Scientist: The target is a YkgJ family cysteine cluster protein from a Nitrospirota bacterium.

Target sequence: MMILDSQRDAEVDERETLSAEQIALEIKRVFEEISPLIESFTSLVCPTCMNVCCRHKHSLYDEEDRLFLNALGVGAENNLNLDPEGPCEFLKETGCVRPRWLRPFRCTWYFCEGLLKYMPEASGKRYREMVKKLNDLIELRKKLLSIKKAPL

Starting minibinder sequence: MRYARVRLLLIDPNDRPSERDVRAEVEELEDRDGDPYLRLEFEVEDDDTGRTYYAFAPAYLDDDGNYVGQGNVEEDDDGPYQLFVLDVEFEDDN

Computed backbone of the complex, before any changes:
């Protein structure tokens, strides 16, 4: 019993790593919760839209995206060989083929003017719930950033 | 046209927050259930470049009586700012 306690002192660094992984898992969970809310709006508007807003330049990960994905043990590489103004490589006939948590965060917080007009008109309740979850994502991402940049 | 002073939270592409006060054009609307909400249109100046950007945000009253919403700074080259509506104070018509 007491031998196990001496091994616990070596776990301090693991607890800091688990804290960052735990925050990243919570971020992933919020992405999974917000996705059906957003898709309840976009599935009705975006298929008939004449303007393609999913462009390759918007599919690139920023520093915070990479910190999040790395904390989950997932690769976060950008493809710099595509035309930035061309369509996103992950946009297919059925929409984006990536789960929301694998997309750059911009893909979750950016809404075109058409969606910004439609969403509150269609359902103020769902819109407010979506905005609350966006705030949660922002706060969790800030928390993860502060852990990764904090000095010892 | 009705106007309001709007307090915003902006988050730039480098994740740097700032608060701004802007003068917005306000359209008062109702959703499909008859609940009121606002449509806000305003300009935002980038402190670093001095460029002016157009922005568009809906806003709803939250449980604390504050207008909340999320919009974008429209931008075609460096990516938009996230913006959040923190408060709306209507101007009186004179």
């Amino acid at each position: 019993m007491m031998i196990l306690d001496s091994q616990r002192d070596a776990e301090v660094d693991e607890r800091e790593t688990l804290s960052a992984e735990q925050i990243a898992l919570e971020i992933k969970r919020v992405f999974e919760e917000i996705s059906p809310l957003i898709e309840s709006f976009t599935s009705l508007v975006c298929p008939t839209c004449m303007n393609v807003c999913c462009r390759h330049k918007h599919s690139l990960y920023d520093e915070e995206d990479r910190l999040f994905l790395n904390a989950l043990g997932v690769g976060a590489e950008n493809n710099l060989n595509l035309d930035p103004e061309g369509p996103c490589e992950f946009l297919k006939e059925t929409g984006c083929v990536r789960p929301r948590w694998l997309r750059p965060f911009r893909c979750t917080w950016y809404f075109c003017e058409g969606l910004l007009k439609y969403m509150p008109e269609a359902s103020g309740k769902r819109y407010r719930e979506m905005v609350k979850k966006l705030n949660d994502l922002i706060e969790l991402r800030k928390k993860l950033l502060s852990i990764k940049k904090a000095p010892l | 046209m009705r106007y309001a002073r709007v307090r915003l939270l902006l988050i730039d592409p480098n994740d740097r927050p700032s608060e701004r006060d802007v003068r917005a054009e306000v359209e008062e609307l109702e959703d499909r259930d008859g609940d009121p909400y606002l449509r806000l249109e305003f300009e935002v100046e980038d402190d670093d470049t001095g460029r002016t950007y157009y922005a568009f945000a809906p806003a709803y009253l939250d449980d604390d009586g504050n207008y909340v919403g999320q919009g974008n700074v429209e931008e075609d080259d460096d990516g938009p700012y996230q913006l959040f509506v923190l408060d709306v104070e209507f101007e009186d018509d004179n």

All the structures and binding outcomes here are computed predictions, and none has been measured.

In the first round, does the p.Asp15Tyr/p.Phe56Leu/p.Asn72Ser variant bind the target more tightly than the starting design?

Colleague: No, it is predicted to bind less tightly. The binder's loop residue 15 trades a like-charge approach to the target's Glu64 for contact with Glu64 and Phe105 and a hydrogen bond to Arg141. But Leu56 loses the phenylalanine's hold on the target's Glu113, Leu116 and Lys117, and Ser72 gives up contact with Tyr110 and a hydrogen bond to the Phe111 backbone. The binder also shifts. No single edit can be blamed, and the starting design remains the running best.

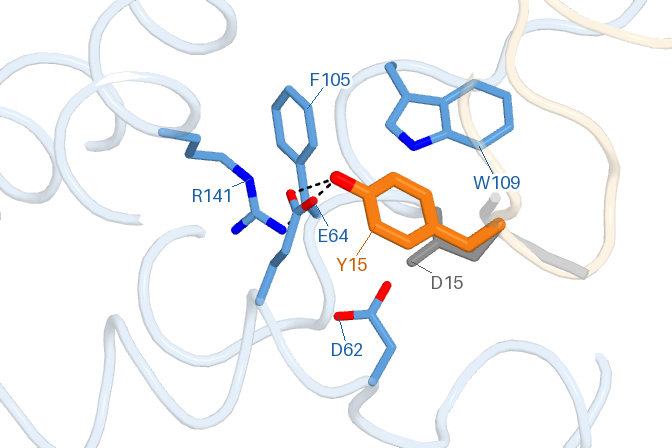
The p.Asp15Tyr edit near the target's Glu64, Phe105 and Arg141, with the old binder laid onto the new pose, the old side chain gray, the new one orange and target residues blue. These views use one predicted model apiece and draw its polar contacts as dashes; the text follows the consensus of the predictions, so the two can differ.

Scientist: Does p.Gln70Tyr retain, exceed or fall short of the binding of the running best?

Colleague: It exceeds it in the prediction. On the binder's fifth strand, Gln70 already touches the target's Phe111 and hydrogen-bonds to the Trp109 backbone, while its own backbone bonds to Tyr127. Tyrosine keeps all that and also reaches the target's Val131 and Leu134. Its ring probably covers more hydrophobic surface without sacrificing the polar link. The edit is carried forward.

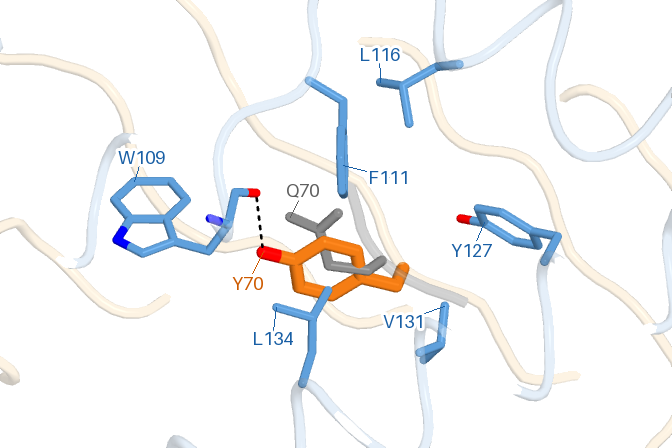
The p.Gln70Tyr edit among the target's Trp109, Phe111, Tyr127, Val131 and Leu134.

Scientist: Would p.Tyr37Glu disrupt binding?

Colleague: Yes, modelled binding is weaker. Tyr37, on the binder's third strand, rests against the target's Pro120 and Glu121. Glutamate makes no lasting contact, and the binder adopts a different pose. Aromatic rings sit well against proline, so the likely cost is losing that surface and placing a negative charge near Glu121. Tyr37 stays.

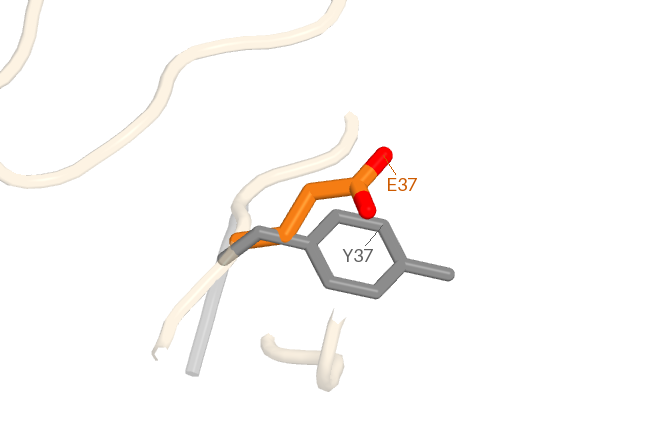
The p.Tyr37Glu edit, with the old binder laid onto the new pose.

Scientist: Can you tell me whether p.Tyr81Lys improves or worsens binding?

Colleague: It improves predicted binding. Either residue at this spot on the sixth strand only grazes the target's Trp109, so direct contact doesn't explain it. Elsewhere, the binder's Asp35 gains a salt bridge to the target's Arg128, and its Asp15 no longer sits near the target's Glu64. The binder's Asp31 and Arg32 also move contacts from the target's Glu121 to Pro120. The benefit may be indirect, and Lys81 joins the running best.

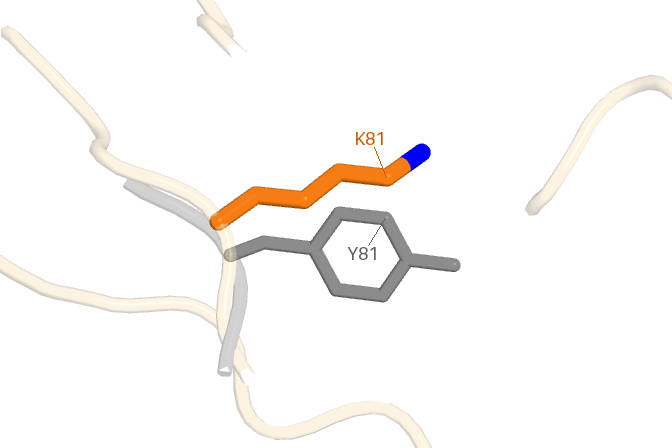
The p.Tyr81Lys edit in close-up.

Scientist: Does p.Pro58Ala/p.Gly71Thr/p.Pro80Ala leave the binder's affinity intact?

Colleague: Predicted affinity actually increases. Ala58, on the fourth strand, keeps the proline's contacts with the target's Pro120 and Tyr127 but loses Leu116. Thr71, like the glycine, only brushes the target's Leu116, and Ala80 still meets Trp109 and Tyr110. The binder's Asp31 and Arg32 return to the target's Glu121, and its Asp35 loses the salt bridge.

Proline and glycine are often poor strand residues, so replacing them may steady the sheet. The credit can't be divided, and all three edits go forward.

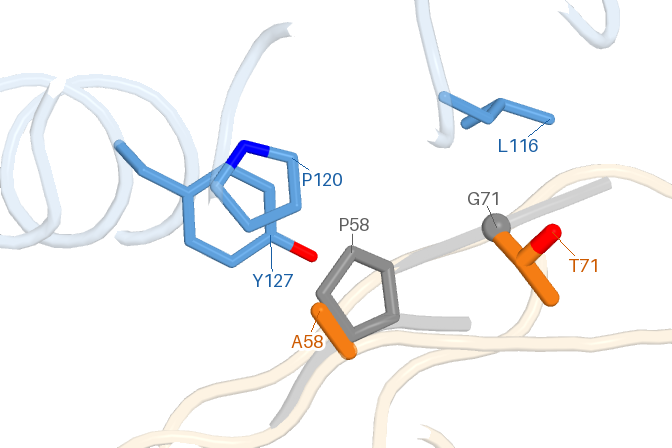
The p.Pro58Ala/p.Gly71Thr edits beside the target's Leu116, Pro120 and Tyr127.

Scientist: Does the p.Arg32Glu variant bind more tightly than the running best?

Colleague: No, about as tightly, by the prediction. This binder loop residue touches the target's Ala122 and makes a backbone-to-backbone hydrogen bond with Glu121. Both survive the charge reversal, which suggests the main chain matters more here than the side chain. The running best keeps Arg32.

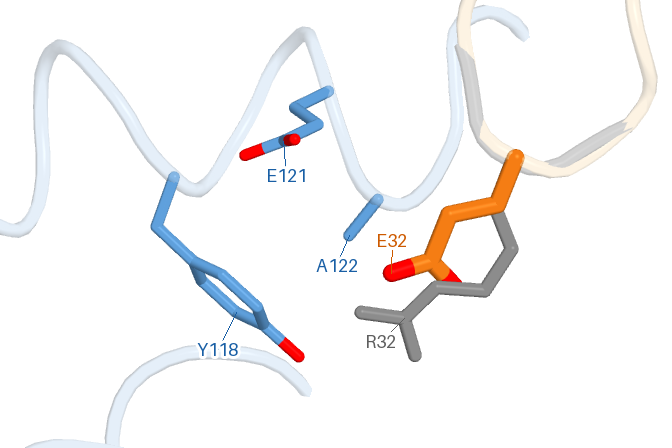
The p.Arg32Glu edit near the target's Tyr118, Glu121 and Ala122.

Scientist: Does p.Asn72Val retain, exceed or fall short of the running best's binding?

Colleague: It is expected to retain it. Valine lies against the target's Trp109 and Tyr110 as asparagine does, but cannot make the side-chain hydrogen bond to the Phe111 backbone. The binder's Tyr70 also loses its packing against Trp109. Either the bond is worth little or a nonpolar surface compensates. Asn72 stays.

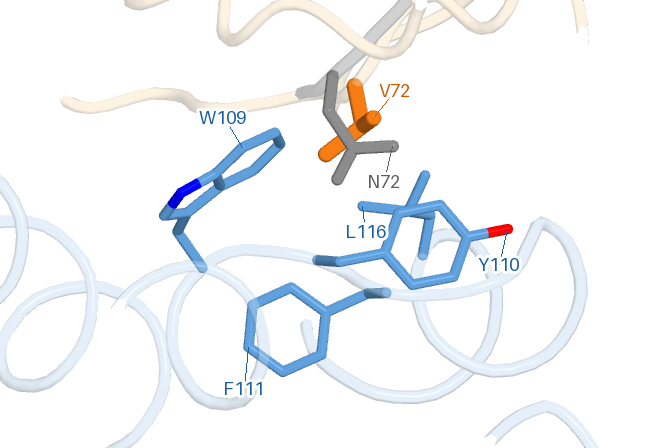
The p.Asn72Val edit beside the target's Trp109, Tyr110 and Phe111.

Scientist: Would p.Tyr70Val disrupt binding?

Colleague: Yes, predicted binding is severely disrupted. Valine still touches the target's Val131 and Leu134 and keeps the backbone bond to Tyr127, but loses Phe111 and both the packing and the hydrogen bond with Trp109. The binder's Val68 also lets go of the target's Arg128 and Val131. Valine seems too short to span this site, and it has no polar tip. Tyr70 stays.

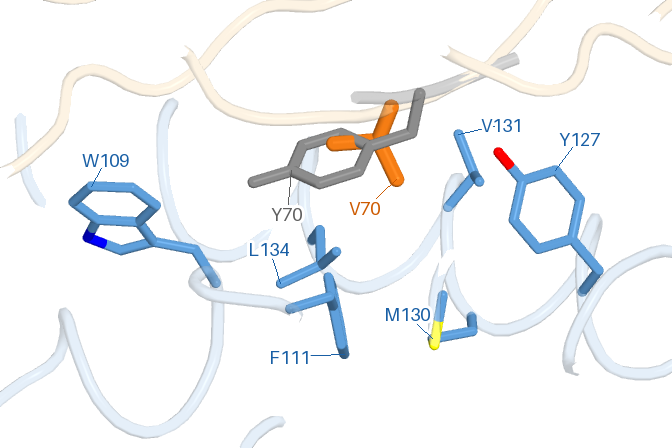
The p.Tyr70Val edit among the target's Trp109, Phe111, Tyr127, Val131 and Leu134.

Scientist: Does p.Ala58Thr improve or worsen binding?

Colleague: It worsens it greatly in the model. Threonine still touches the target's Pro120 and Tyr127, but the hydrogen bond from its backbone to Tyr127 is gone. The binder's nearby Tyr60 loses its packing against the target's Pro120 and its hydrogen bonds to the Pro120 and Gly124 backbones. Since alanine and proline both fit, I infer that threonine's branched, polar side chain disturbs a snug spot. Ala58 stays.

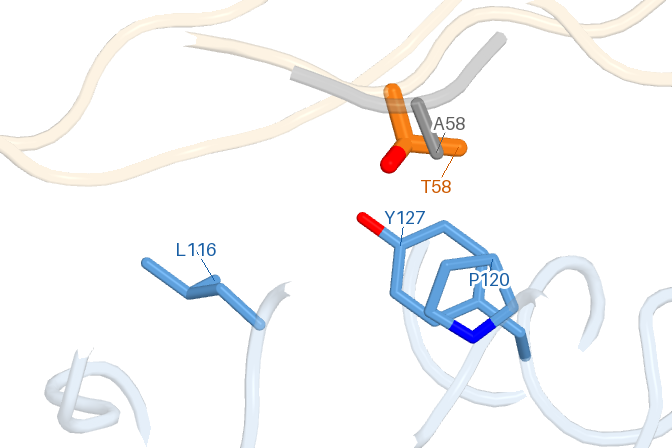
The p.Ala58Thr edit beside the target's Leu116, Pro120 and Tyr127.

Scientist: Does p.Pro17Thr/p.Asp77Gln/p.Gln82Arg leave affinity intact?

Colleague: Yes, computed affinity is about the same. In the binder's loops, position 17 only skims the target's Lys142 and position 77 has no lasting contact, before or after. Arg82 leans on the target's Trp109 as glutamine does. The binder's Asn72 loses the target's Trp109 and its Ala80 loses Tyr110, with little net effect. None of the edits is kept.

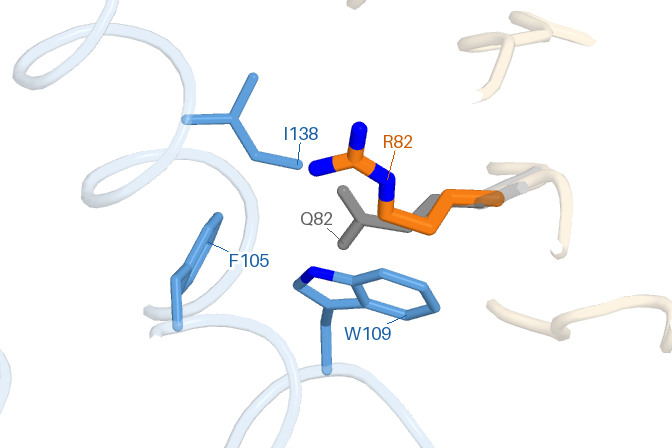
The p.Gln82Arg edit near the target's Phe105, Trp109 and Ile138.

Scientist: Does the p.Thr71Ile variant bind more tightly than the running best?

Colleague: No, less tightly, the prediction says. Both residues make only glancing contact with the target's Leu116, so the larger hydrophobic side chain gains nothing visible. The binder's Ala80 loses the target's Tyr110, but that also happens in the previous round without harm. The contacts don't explain this drop, and Thr71 stays.

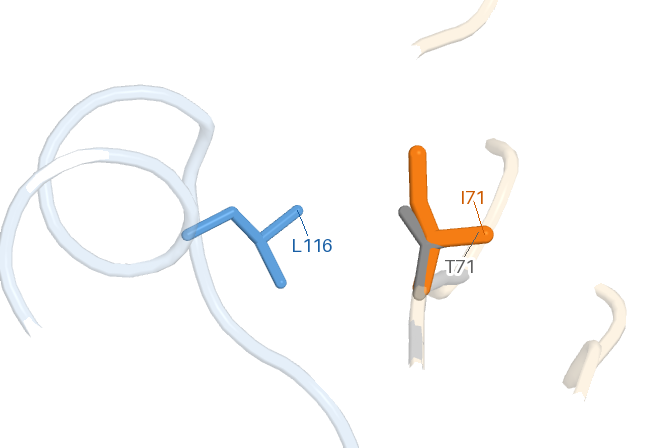
The p.Thr71Ile edit near the target's Leu116.

Scientist: Does p.Val68Ile retain, exceed or fall short of the running best's binding?

Colleague: It retains it, as modelled. Val68, on the fifth strand, lies against the target's Arg128 and Val131. Isoleucine keeps Val131 and swaps Arg128 for Lys132 along the same helix. That looks like an even trade between similar branched side chains, and Val68 stays.

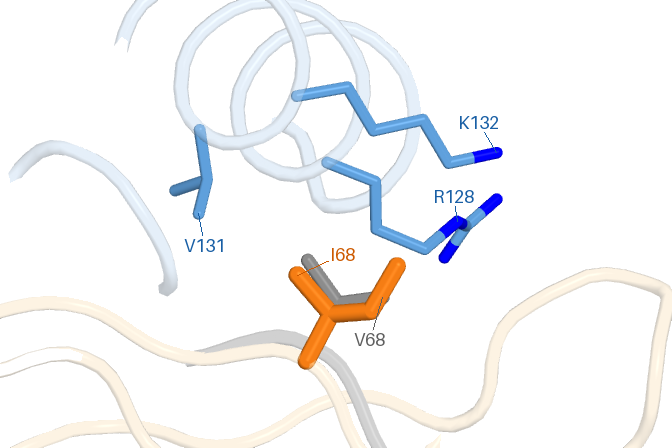
The p.Val68Ile edit beside the target's Arg128, Val131 and Lys132.

Scientist: Would p.Ala80Pro/p.Gln82Ile/p.Phe84Arg disrupt binding?

Colleague: Yes, it is predicted to weaken binding drastically. All three sit on the sixth strand. Pro80 loses the target's Trp109 and Tyr110, while Ile82 keeps Trp109 and adds Ile138. Phe84 covers the target's Val131, Leu134, Asn135 and Ile138. Arginine keeps only Asn135 of these, hydrogen-bonding to it and adding a salt bridge to Glu139.

Those polar links plausibly fail to repay the lost hydrophobic cover, but the restored proline could contribute, and no edit is isolated. The running best is unchanged.

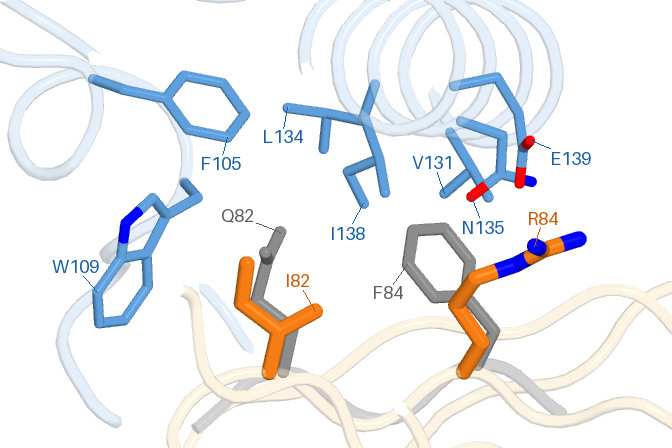
The p.Gln82Ile/p.Phe84Arg edits near the target's Trp109, Val131, Leu134, Asn135, Ile138 and Glu139.

Scientist: Does p.Asn72Met improve or worsen binding?

Colleague: Neither; the prediction looks neutral. Like valine, methionine keeps the target's Trp109 and Tyr110, drops the hydrogen bond to Phe111, and costs the binder's Tyr70 its packing against Trp109. The binder's Asp62 gains contact with the target's Lys132. That hydrogen bond again appears dispensable, though with no gain, Asn72 stays.

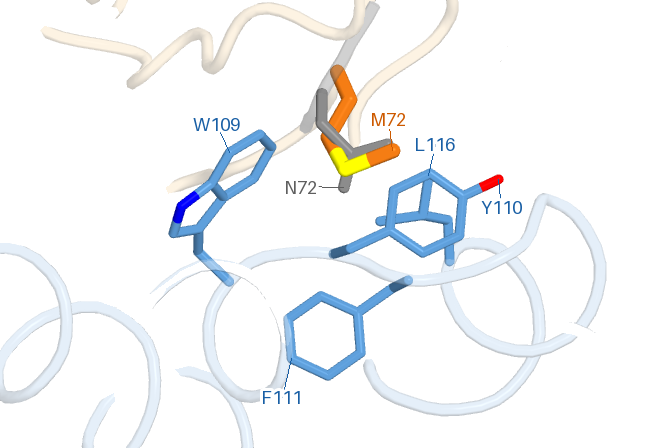
The p.Asn72Met edit beside the target's Trp109, Tyr110 and Phe111.

Scientist: Does p.Leu61Gly leave affinity intact?

Colleague: Yes, predicted affinity holds. Leu61, on the fourth strand, hardly reaches the target's Arg128, and glycine makes no lasting contact, so there is little interface to lose. That says little about the binder's own stability, which glycine in a strand can reduce. Leu61 stays.

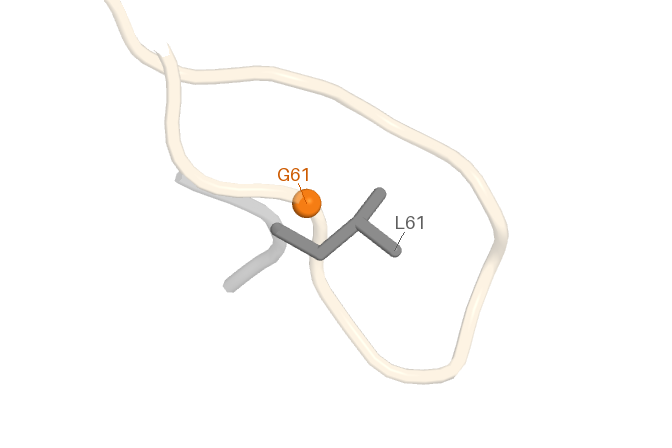
The p.Leu61Gly edit in close-up.

Scientist: Does the p.Pro13Leu variant bind more tightly than the running best?

Colleague: No, it is expected to bind about as tightly. Neither residue in this binder loop engages the target consistently. The binder's Asp15 comes near the target's like-charged Glu64 again, and its Ala80 loses the target's Tyr110, at no evident cost. The edit is not kept.

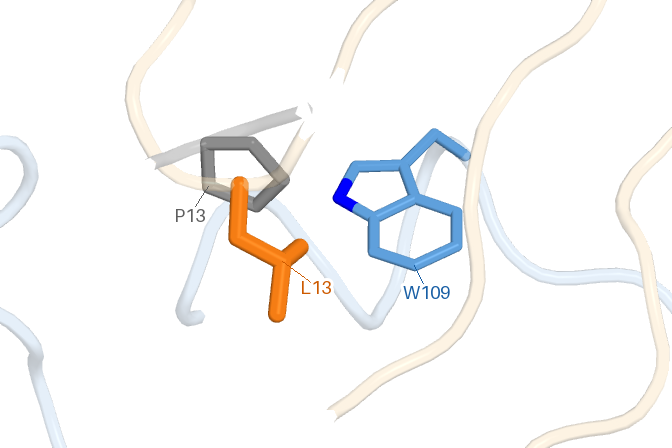
The p.Pro13Leu edit near the target's Trp109.

Scientist: Does p.Gln82Leu retain, exceed or fall short of the running best's binding?

Colleague: It is predicted to retain it. Leucine takes over glutamine's contact with the target's Trp109 and adds nothing. Together with arginine in the earlier neutral combination, this suggests that the tryptophan accepts the carbon portion of quite different side chains here. Gln82 stays.

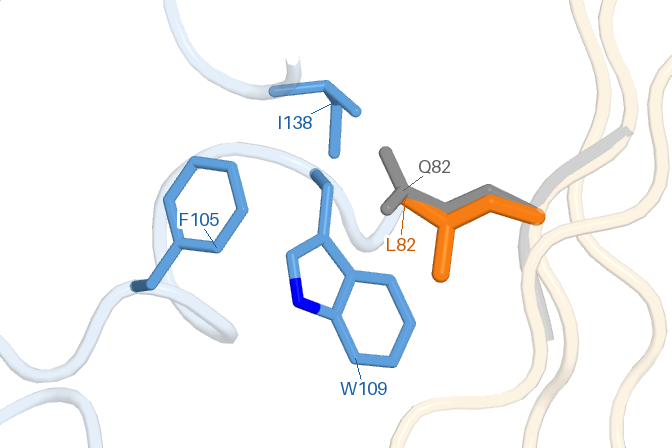
The p.Gln82Leu edit near the target's Phe105, Trp109 and Ile138.

Scientist: Would p.Tyr70Ile disrupt binding?

Colleague: Yes, modelled binding falls sharply. Isoleucine touches the target's Tyr127, Val131 and Leu134 but, like valine, misses Phe111 and Trp109, including the hydrogen bond. The binder's Tyr60, Val68 and Asn72 lose links to the target too. Glutamine and tyrosine both reach the Trp109 backbone, so this site apparently needs length and a hydrogen-bonding tip as well as hydrophobic surface. Tyr70 stays.

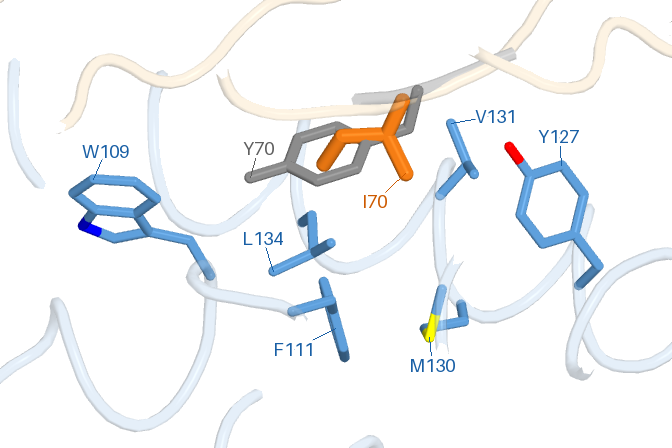
The p.Tyr70Ile edit among the target's Trp109, Phe111, Tyr127, Val131 and Leu134.

Scientist: Which design is the best overall?

Colleague: The one from the fifth round, carrying p.Pro58Ala/p.Gln70Tyr/p.Gly71Thr/p.Pro80Ala/p.Tyr81Lys. It is predicted to bind far better than the starting design, with a confidently modelled interface.

Final sequence: MRYARVRLLLIDPNDRPSERDVRAEVEELEDRDGDPYLRLEFEVEDDDTGRTYYAFAAAYLDDDGNYVGYTNVEEDDDGAKQLFVLDVEFEDDN

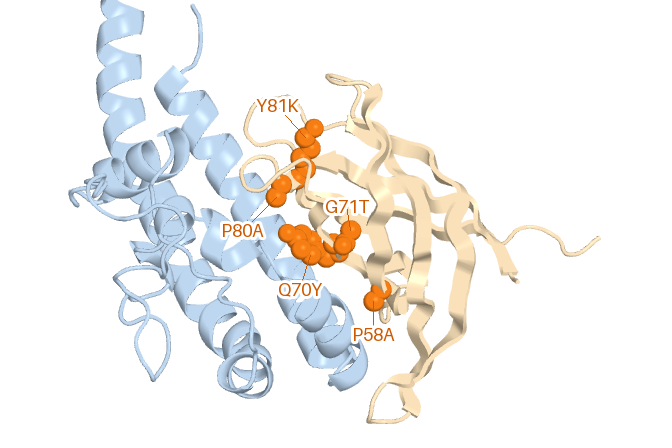
The whole final complex, with the target pale blue, the binder pale orange and the side chains that differ from the start as orange spheres.

Scientist: What does this target want from a binder?

Colleague: The predictions favor a sheet that lays aromatic side chains against the target's helices and the loop containing Tyr110 and Phe111. The clearest preference is tyrosine at binder position 70, spanning the target's Trp109, Phe111, Val131 and Leu134 and bonding to the Trp109 backbone. Next come a compact nonpolar residue at binder position 58, preserving the hydrogen bonds that it and Tyr60 make to the target, and an aromatic at 37 against the target's Pro120. The binder's Phe56 and Phe84 also look worth keeping, though the evidence comes only from combined edits.

Lysine at binder position 81 is favored for unclear reasons, as is the combination of Ala58, Thr71 and Ala80. Binder positions 32, 68, 72 and 82 tolerate some variety without predicted gain. The predictions argue against valine or isoleucine at 70, threonine at 58, glutamate at 37 and isoleucine at 71, and they caution against trading aromatic cover for new polar contacts.